Target, a nitroreductase from Clostridium: MELIDIMSKRYSCRSFSDKKISREDLELILKSGYLAPVGKGQYDQLLITVIENKDLLNEFDKVGSTFFGGEIKHPTYSANTILLVSAKKCENELVHYCNASCIIENMILMATNLRIQSVYLLGAIEAVKNDLEFCKKLGLEDEYFPVAAMALGYDSSGIKDIAKSNKIKTSYHL

Starting minibinder: GLEATKEALVETMVEEGLTVEESQRLAMRVAFKMFRAANPDAAEDPQDPAVEFMGSPEFRMAQEALAIGKRLLEEREARRRQ

Structure prediction before any mutation:
């Protein structure tokens, strides 16, 4: 499958079945994340946390829901797998948001190539970032902070074919 | 309006001695409700409301209240240690 076909097939999954991804597919997805560009090659300052434990998934939803005043109960769309990208605490966090975005998009595209659905999580991570007790349960302690996450799994409605016509205004200076 | 709400949030945080977590839950609950009232077309999908909410004046108000409340509670705690 050509890379542009994979990019065309990618969509944000908003409802996950309880089917788990295979270990082999998970490892390929993680590997694609490791291959993303990271500023100054600082891969040792990043951490990917694989969350498939049901109690932690439930707590992730509970903590993440607080960003939405408790009104959105499942900000992870009931996914069975969350991949959380965290970074070592530092004075200038902007670079790590760039790093995490590249890492997660690589993993999203690899998942799509494997016919696995995903979604980039936003909002919920701000609440998780600020819940120090939950970060401790995730093994982050005082060393790392959550930057961004994705949910991963299989669409409960079956794989979708969503036509995309998005375009970004482009200016040329040839 | 937003300034009066910010002042009320800070007052509650300080008078009740709220923890950081309690303050965040309170501030986000109030701010998100105000945001939703101002943006009735906001979807329940966490991705779209999250982006719009994070850029909203309600979210900014909540962040300012949290910073002020945290500072005031830290100052009170420092005085108790003297």

All structures and binding effects here are model predictions, so experiments could show something different.

## Step 1: positions 24 and 59

Q to F at position 24, with F to Y at position 59, seems to enhance predicted affinity greatly. The starting binder has no reliably modelled placement. Now its F24, on helix 2, lies against target F67, E126, A127 and N130, while its Y59, on helix 4, also meets target F67. The rings plausibly anchor the binder, though neither substitution is tested alone. This variant becomes the parent sequence.

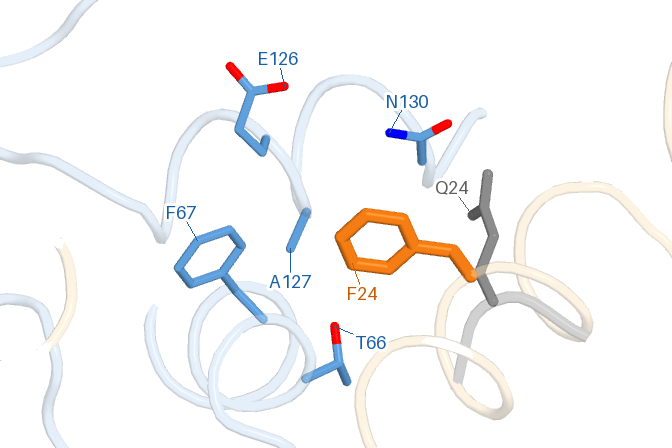
Q to F at position 24 (old side chain gray, new orange), with target T66, F67, E126, A127 and N130 in blue. Only one of the repeated predictions is pictured each time, with dashes for its possible hydrogen bonds; the text follows the consensus of the predictions, so the two can differ.

## Step 2: position 47

With Q to I at position 47 in place, the target is predicted to be engaged worse than by the parent sequence. This helix 3 residue keeps its backbone hydrogen bond to target Y77 but loses that to target R14. A branched, nonpolar side chain may suit these polar neighbors poorly. Q47 stays.

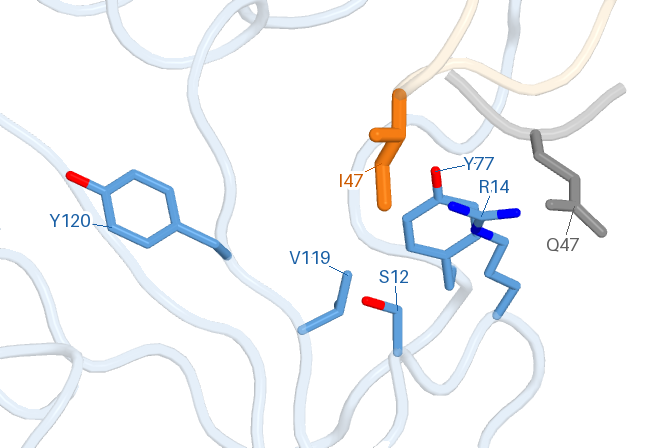
Q to I at position 47, old binder overlaid on the new pose, with target S12, R14, Y77, V119 and Y120.

## Step 3: positions 24, 29 and 47

The variant with F to N at position 24, R to K at position 29 and Q to D at position 47 is computed as likely looser than the parent sequence. Binder N24 retains only target N130 from the patch the ring covers, and position 29 still just grazes target G69. Binder D47 gains a salt bridge to target R14, but the lost aromatic packing probably outweighs it. None is kept.

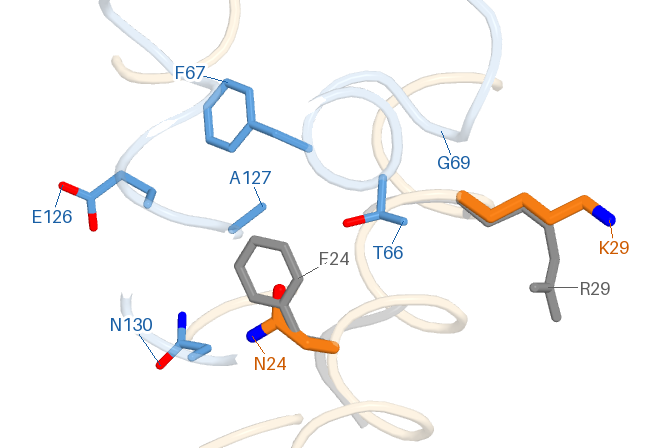
F to N at position 24 and R to K at position 29, with target T66, F67, G69, E126, A127 and N130.

## Step 4: positions 21, 32 and 50

Should the binder carry E to G at position 21, F to V at position 32 and A to S at position 50, its affinity is expected to fall. Binder G21 removes a negative charge beside target D131, but V32 loses target E71, and S50 trades target F68 and L122 for F67. Poorer packing may cancel any relief of repulsion. The parent sequence stands.

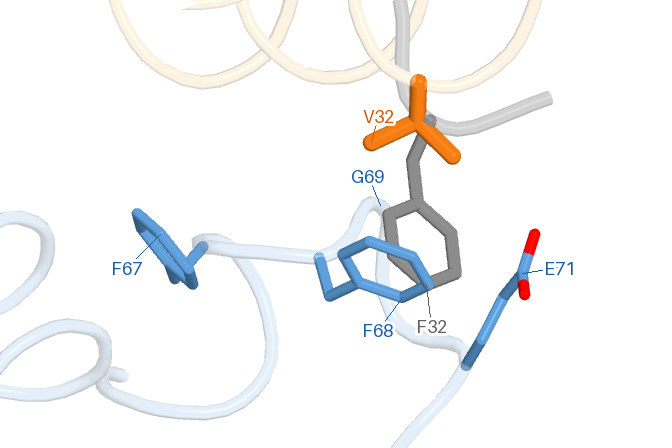
F to V at position 32, with target F67, F68, G69 and E71.

## Step 5: position 48

For this binder, D to E at position 48 is modelled as binding-neutral. Binder D48, on helix 3, forms a salt bridge with target R14, whereas the longer E48 finds no lasting partner. That bridge apparently contributes little. D48 stays.

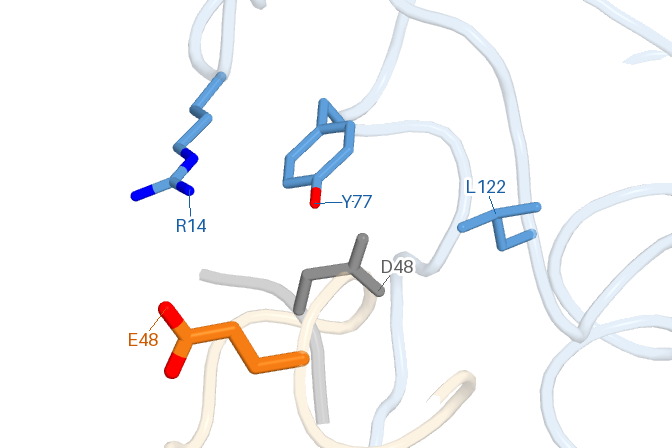
D to E at position 48, with target R14, Y77 and L122.

## Step 6: position 47

As far as predicted binding goes, Q to D at position 47 is neutral. Backbone hydrogen bonds to target R14 and Y77 give way to a salt bridge with the former and a hydrogen bond with the latter, seemingly an even exchange. This suggests the loss in step 3 comes from the other substitutions. Q47 stays.

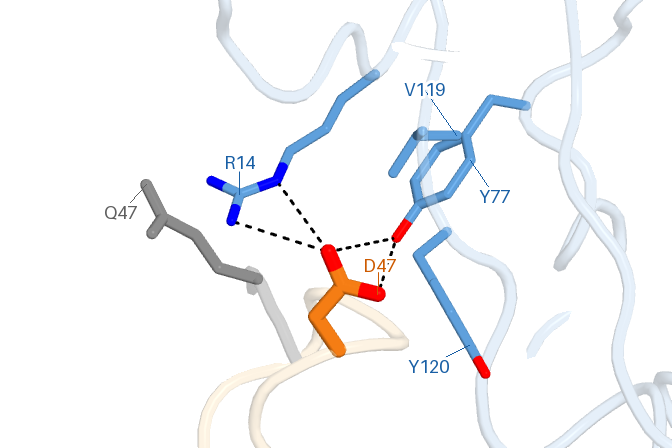
Q to D at position 47, old binder overlaid on the new pose, with target R14, Y77, V119 and Y120.

## Step 7: positions 29, 50 and 51

Together, R to H at position 29, A to Y at position 50 and V to L at position 51 seem to diminish predicted affinity sharply. In the parent sequence, R29 and V51 only brush the target, while A50 nestles against target F68 and L122. Tyrosine may be too bulky there, but the variant cannot be placed reliably enough to tell. It is dropped.

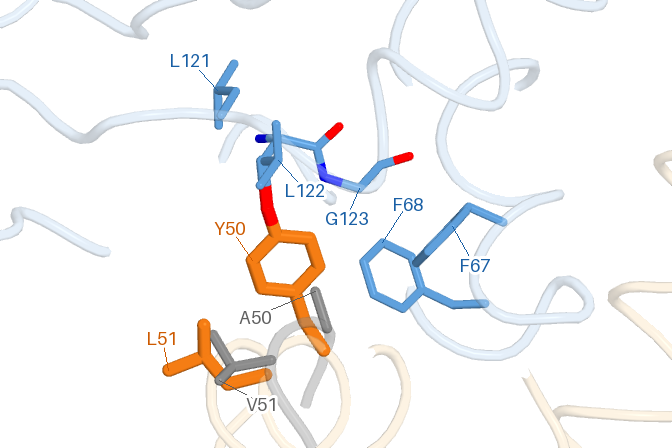
A to Y at position 50 and V to L at position 51, with target F67, F68, L121, L122 and G123.

## Step 8: positions 28, 50 and 53

With M to L at position 28, A to V at position 50 and F to M at position 53, modelled engagement is far worse than for the parent sequence. Binder M28 and F53 originally rest on target F67, and the variant has no dependable binding geometry. All the replacements are hydrophobic, so shape probably matters here, although no single substitution can be blamed. None is kept.

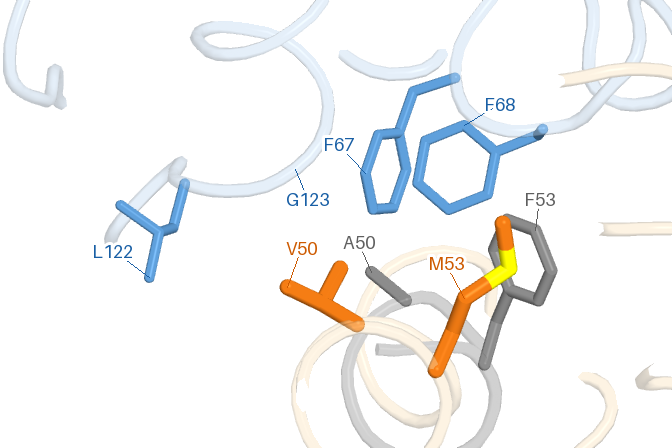
A to V at position 50 and F to M at position 53, with target F67, F68, L122 and G123.

## Step 9: position 24

F to T at position 24 gives a binder predicted to be much looser than the parent sequence. Threonine loses target F67, E126 and A127 and scarcely reaches N130. This isolated substitution supports the inference that a large ring at position 24 anchors the interface. F24 stays.

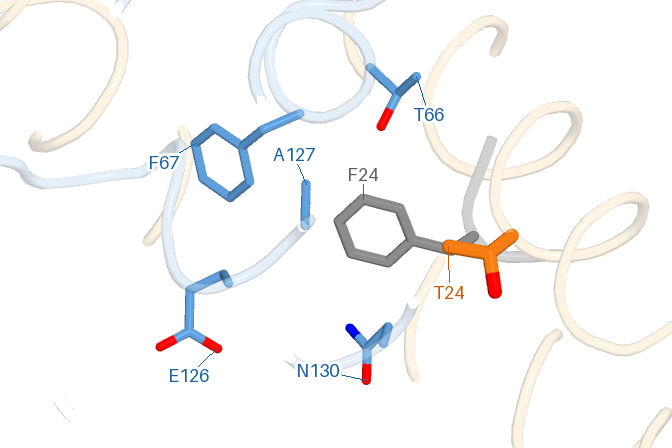
F to T at position 24, with target T66, F67, E126, A127 and N130.

## Step 10: position 21

Should the binder carry E to T at position 21, its affinity is expected to rise. On helix 2, E21 holds a negative charge close to target D131. Neutral threonine instead sits against that aspartate and hydrogen bonds to the backbone of target N130 and L132. Both the relieved repulsion and the new bonds probably help. T21 enters the parent sequence.

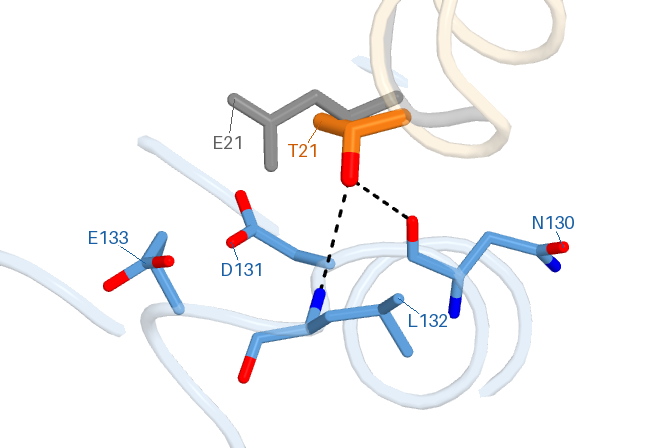
E to T at position 21, with target N130, D131, L132 and E133.

## Step 11: positions 25 and 46

For this binder, R to E at position 25 with P to D at position 46 is predicted to hinder binding. The charge reversal preserves contact with target T66 but removes the salt bridge to target D131. Binder D46 gives up the proline's packing against target I72 and Y77, and binder T21 and Q47 also lose hydrogen bonding. Either substitution could be responsible, and neither is kept.

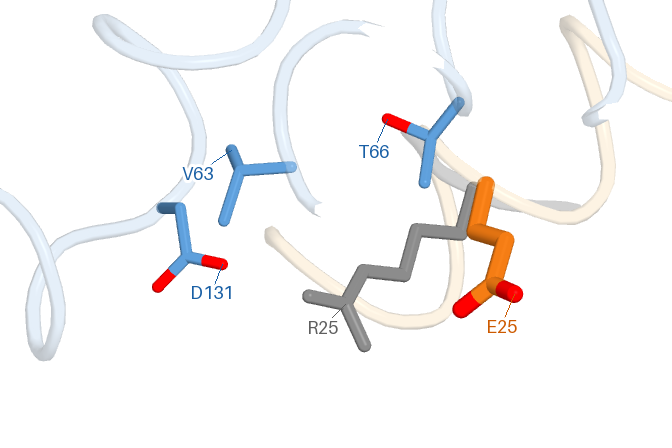
R to E at position 25, with target V63, T66 and D131.

## Step 12: position 47

As far as computed binding goes, Q to D at position 47, now alongside T21, is again neutral. Aspartate gains a salt bridge to target R14 and remains bonded to target Y77, but forfeits glutamine's hydrogen bond to the backbone of target Y120. The changes appear to balance, and Q47 stays.

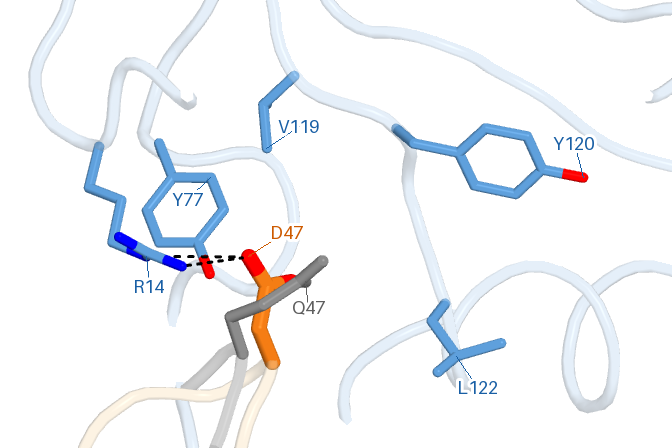
Q to D at position 47, with target R14, Y77, V119, Y120 and L122.

## Step 13: positions 24, 33 and 49

F to Y at position 24, K to G at position 33 and P to L at position 49 seem to enhance predicted affinity greatly. Binder Y24 leaves target F67 but keeps the ring's other neighbors and adds a hydrogen bond to target E126. Binder L49 reaches target F68 as well as I72, the proline's partner, while G33 sheds only a faint contact with target E71. The hydroxyl and the wider hydrophobic coverage are plausible contributors, though their effects are not separated. All three enter the parent sequence.

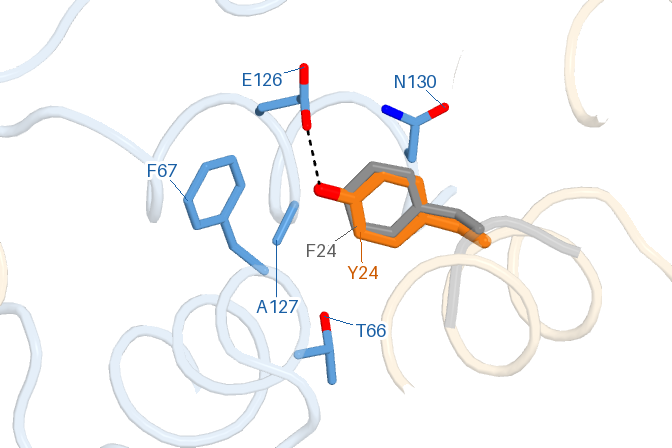
F to Y at position 24, with target T66, F67, E126, A127 and N130.

## Step 14: positions 47 and 59

With Q to A at position 47 and Y to F at position 59, the target is predicted to be held less well than by the parent sequence. Binder A47 keeps its backbone bond but loses packing against target Y77 and L121. Binder F59 lacks the hydroxyl that bonds to target E126, and binder Y24 loses its bond to that glutamate too. Either site could explain the decline. Both substitutions are dropped.

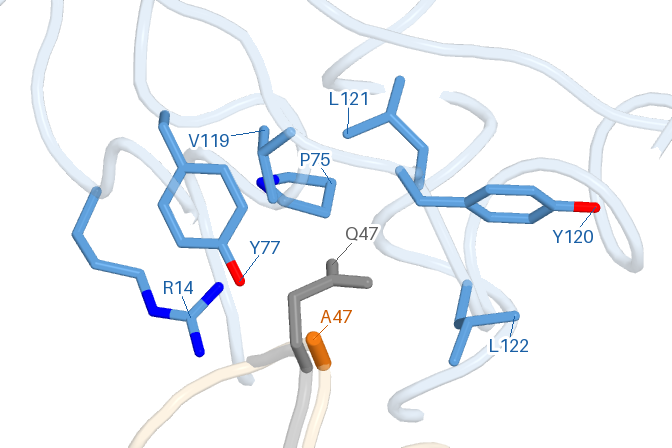
Q to A at position 47, with target R14, P75, Y77, V119, Y120, L121 and L122.

## Step 15: position 32

The variant with F to D at position 32 is computed as likely looser than the parent sequence. This helix 2 residue still meets target F68 and G69 but loses target E71, whose salt bridge with binder R36 also disappears. A carboxylate is probably a poor match for an aromatic and acidic surface. F32 stays.

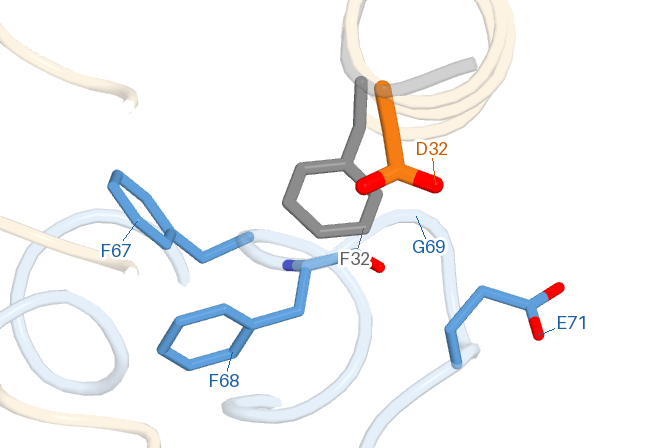
F to D at position 32, with target F67, F68, G69 and E71.

## Step 16: position 18

Should the binder carry L to M at position 18, its affinity is expected to hold steady. Neither side chain makes a persistent target contact from this loop. Binder M28 picks up contact with target F67, without evident benefit. L18 stays.

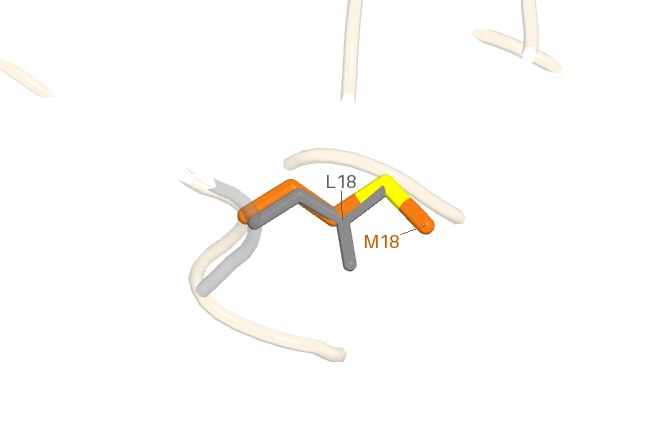
L to M at position 18, with no target residue near enough to draw.

## Step 17: positions 21 and 36

For this binder, T to W at position 21 with R to N at position 36 is modelled as binding-neutral. Tryptophan exchanges threonine's hydrogen bonds for broad contact with target V63, T66, A127, N130 and D131. At position 36, the salt bridge to target E71 becomes a hydrogen bond, and binder R25 loses its bridge to target D131. Added packing may offset the polar losses. Neither substitution is kept.

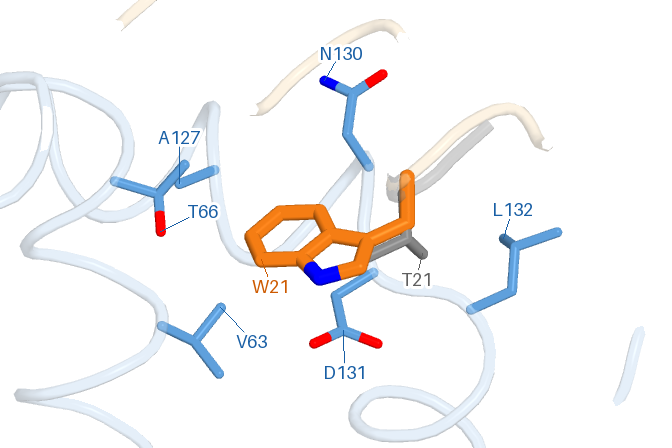
T to W at position 21, with target V63, T66, A127, N130, D131 and L132.

## Final sequence and target preferences

The best design carries T21, Y24, G33, L49 and Y59, and is predicted to bind far better than the start: GLEATKEALVETMVEEGLTVTESYRLAMRVAFGMFRAANPDAAEDPQDLAVEFMGSPEYRMAQEALAIGKRLLEEREARRRQ

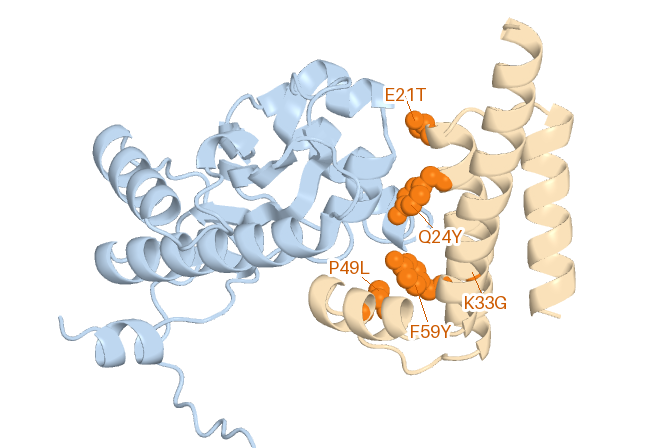
The final complex, with the target pale blue, the binder pale orange and side chains that differ from the start as orange spheres.

The predictions favor a binder that covers target F67 and F68 with well-fitted hydrophobic side chains, here F32, L49, A50, F53, M54 and Y59. Position 24 needs a large aromatic ring, and tyrosines at 24 and 59 can also hydrogen bond to target E126. Position 50 seems best left as alanine, although its replacements are tested only in combination.

Around that core, the predictions favor an uncharged residue at position 21, beside target D131, and the best design pairs binder R25, R36 and D45 with target D131, E71 and R14, respectively. Near target Y77, binder P46 supplies packing, and position 47 suits a polar residue, glutamine or aspartate alike. They argue against small side chains at 24, isoleucine at 47 and acidic residues at 21 or 32, and less certainly against acidic residues at 25 or 46.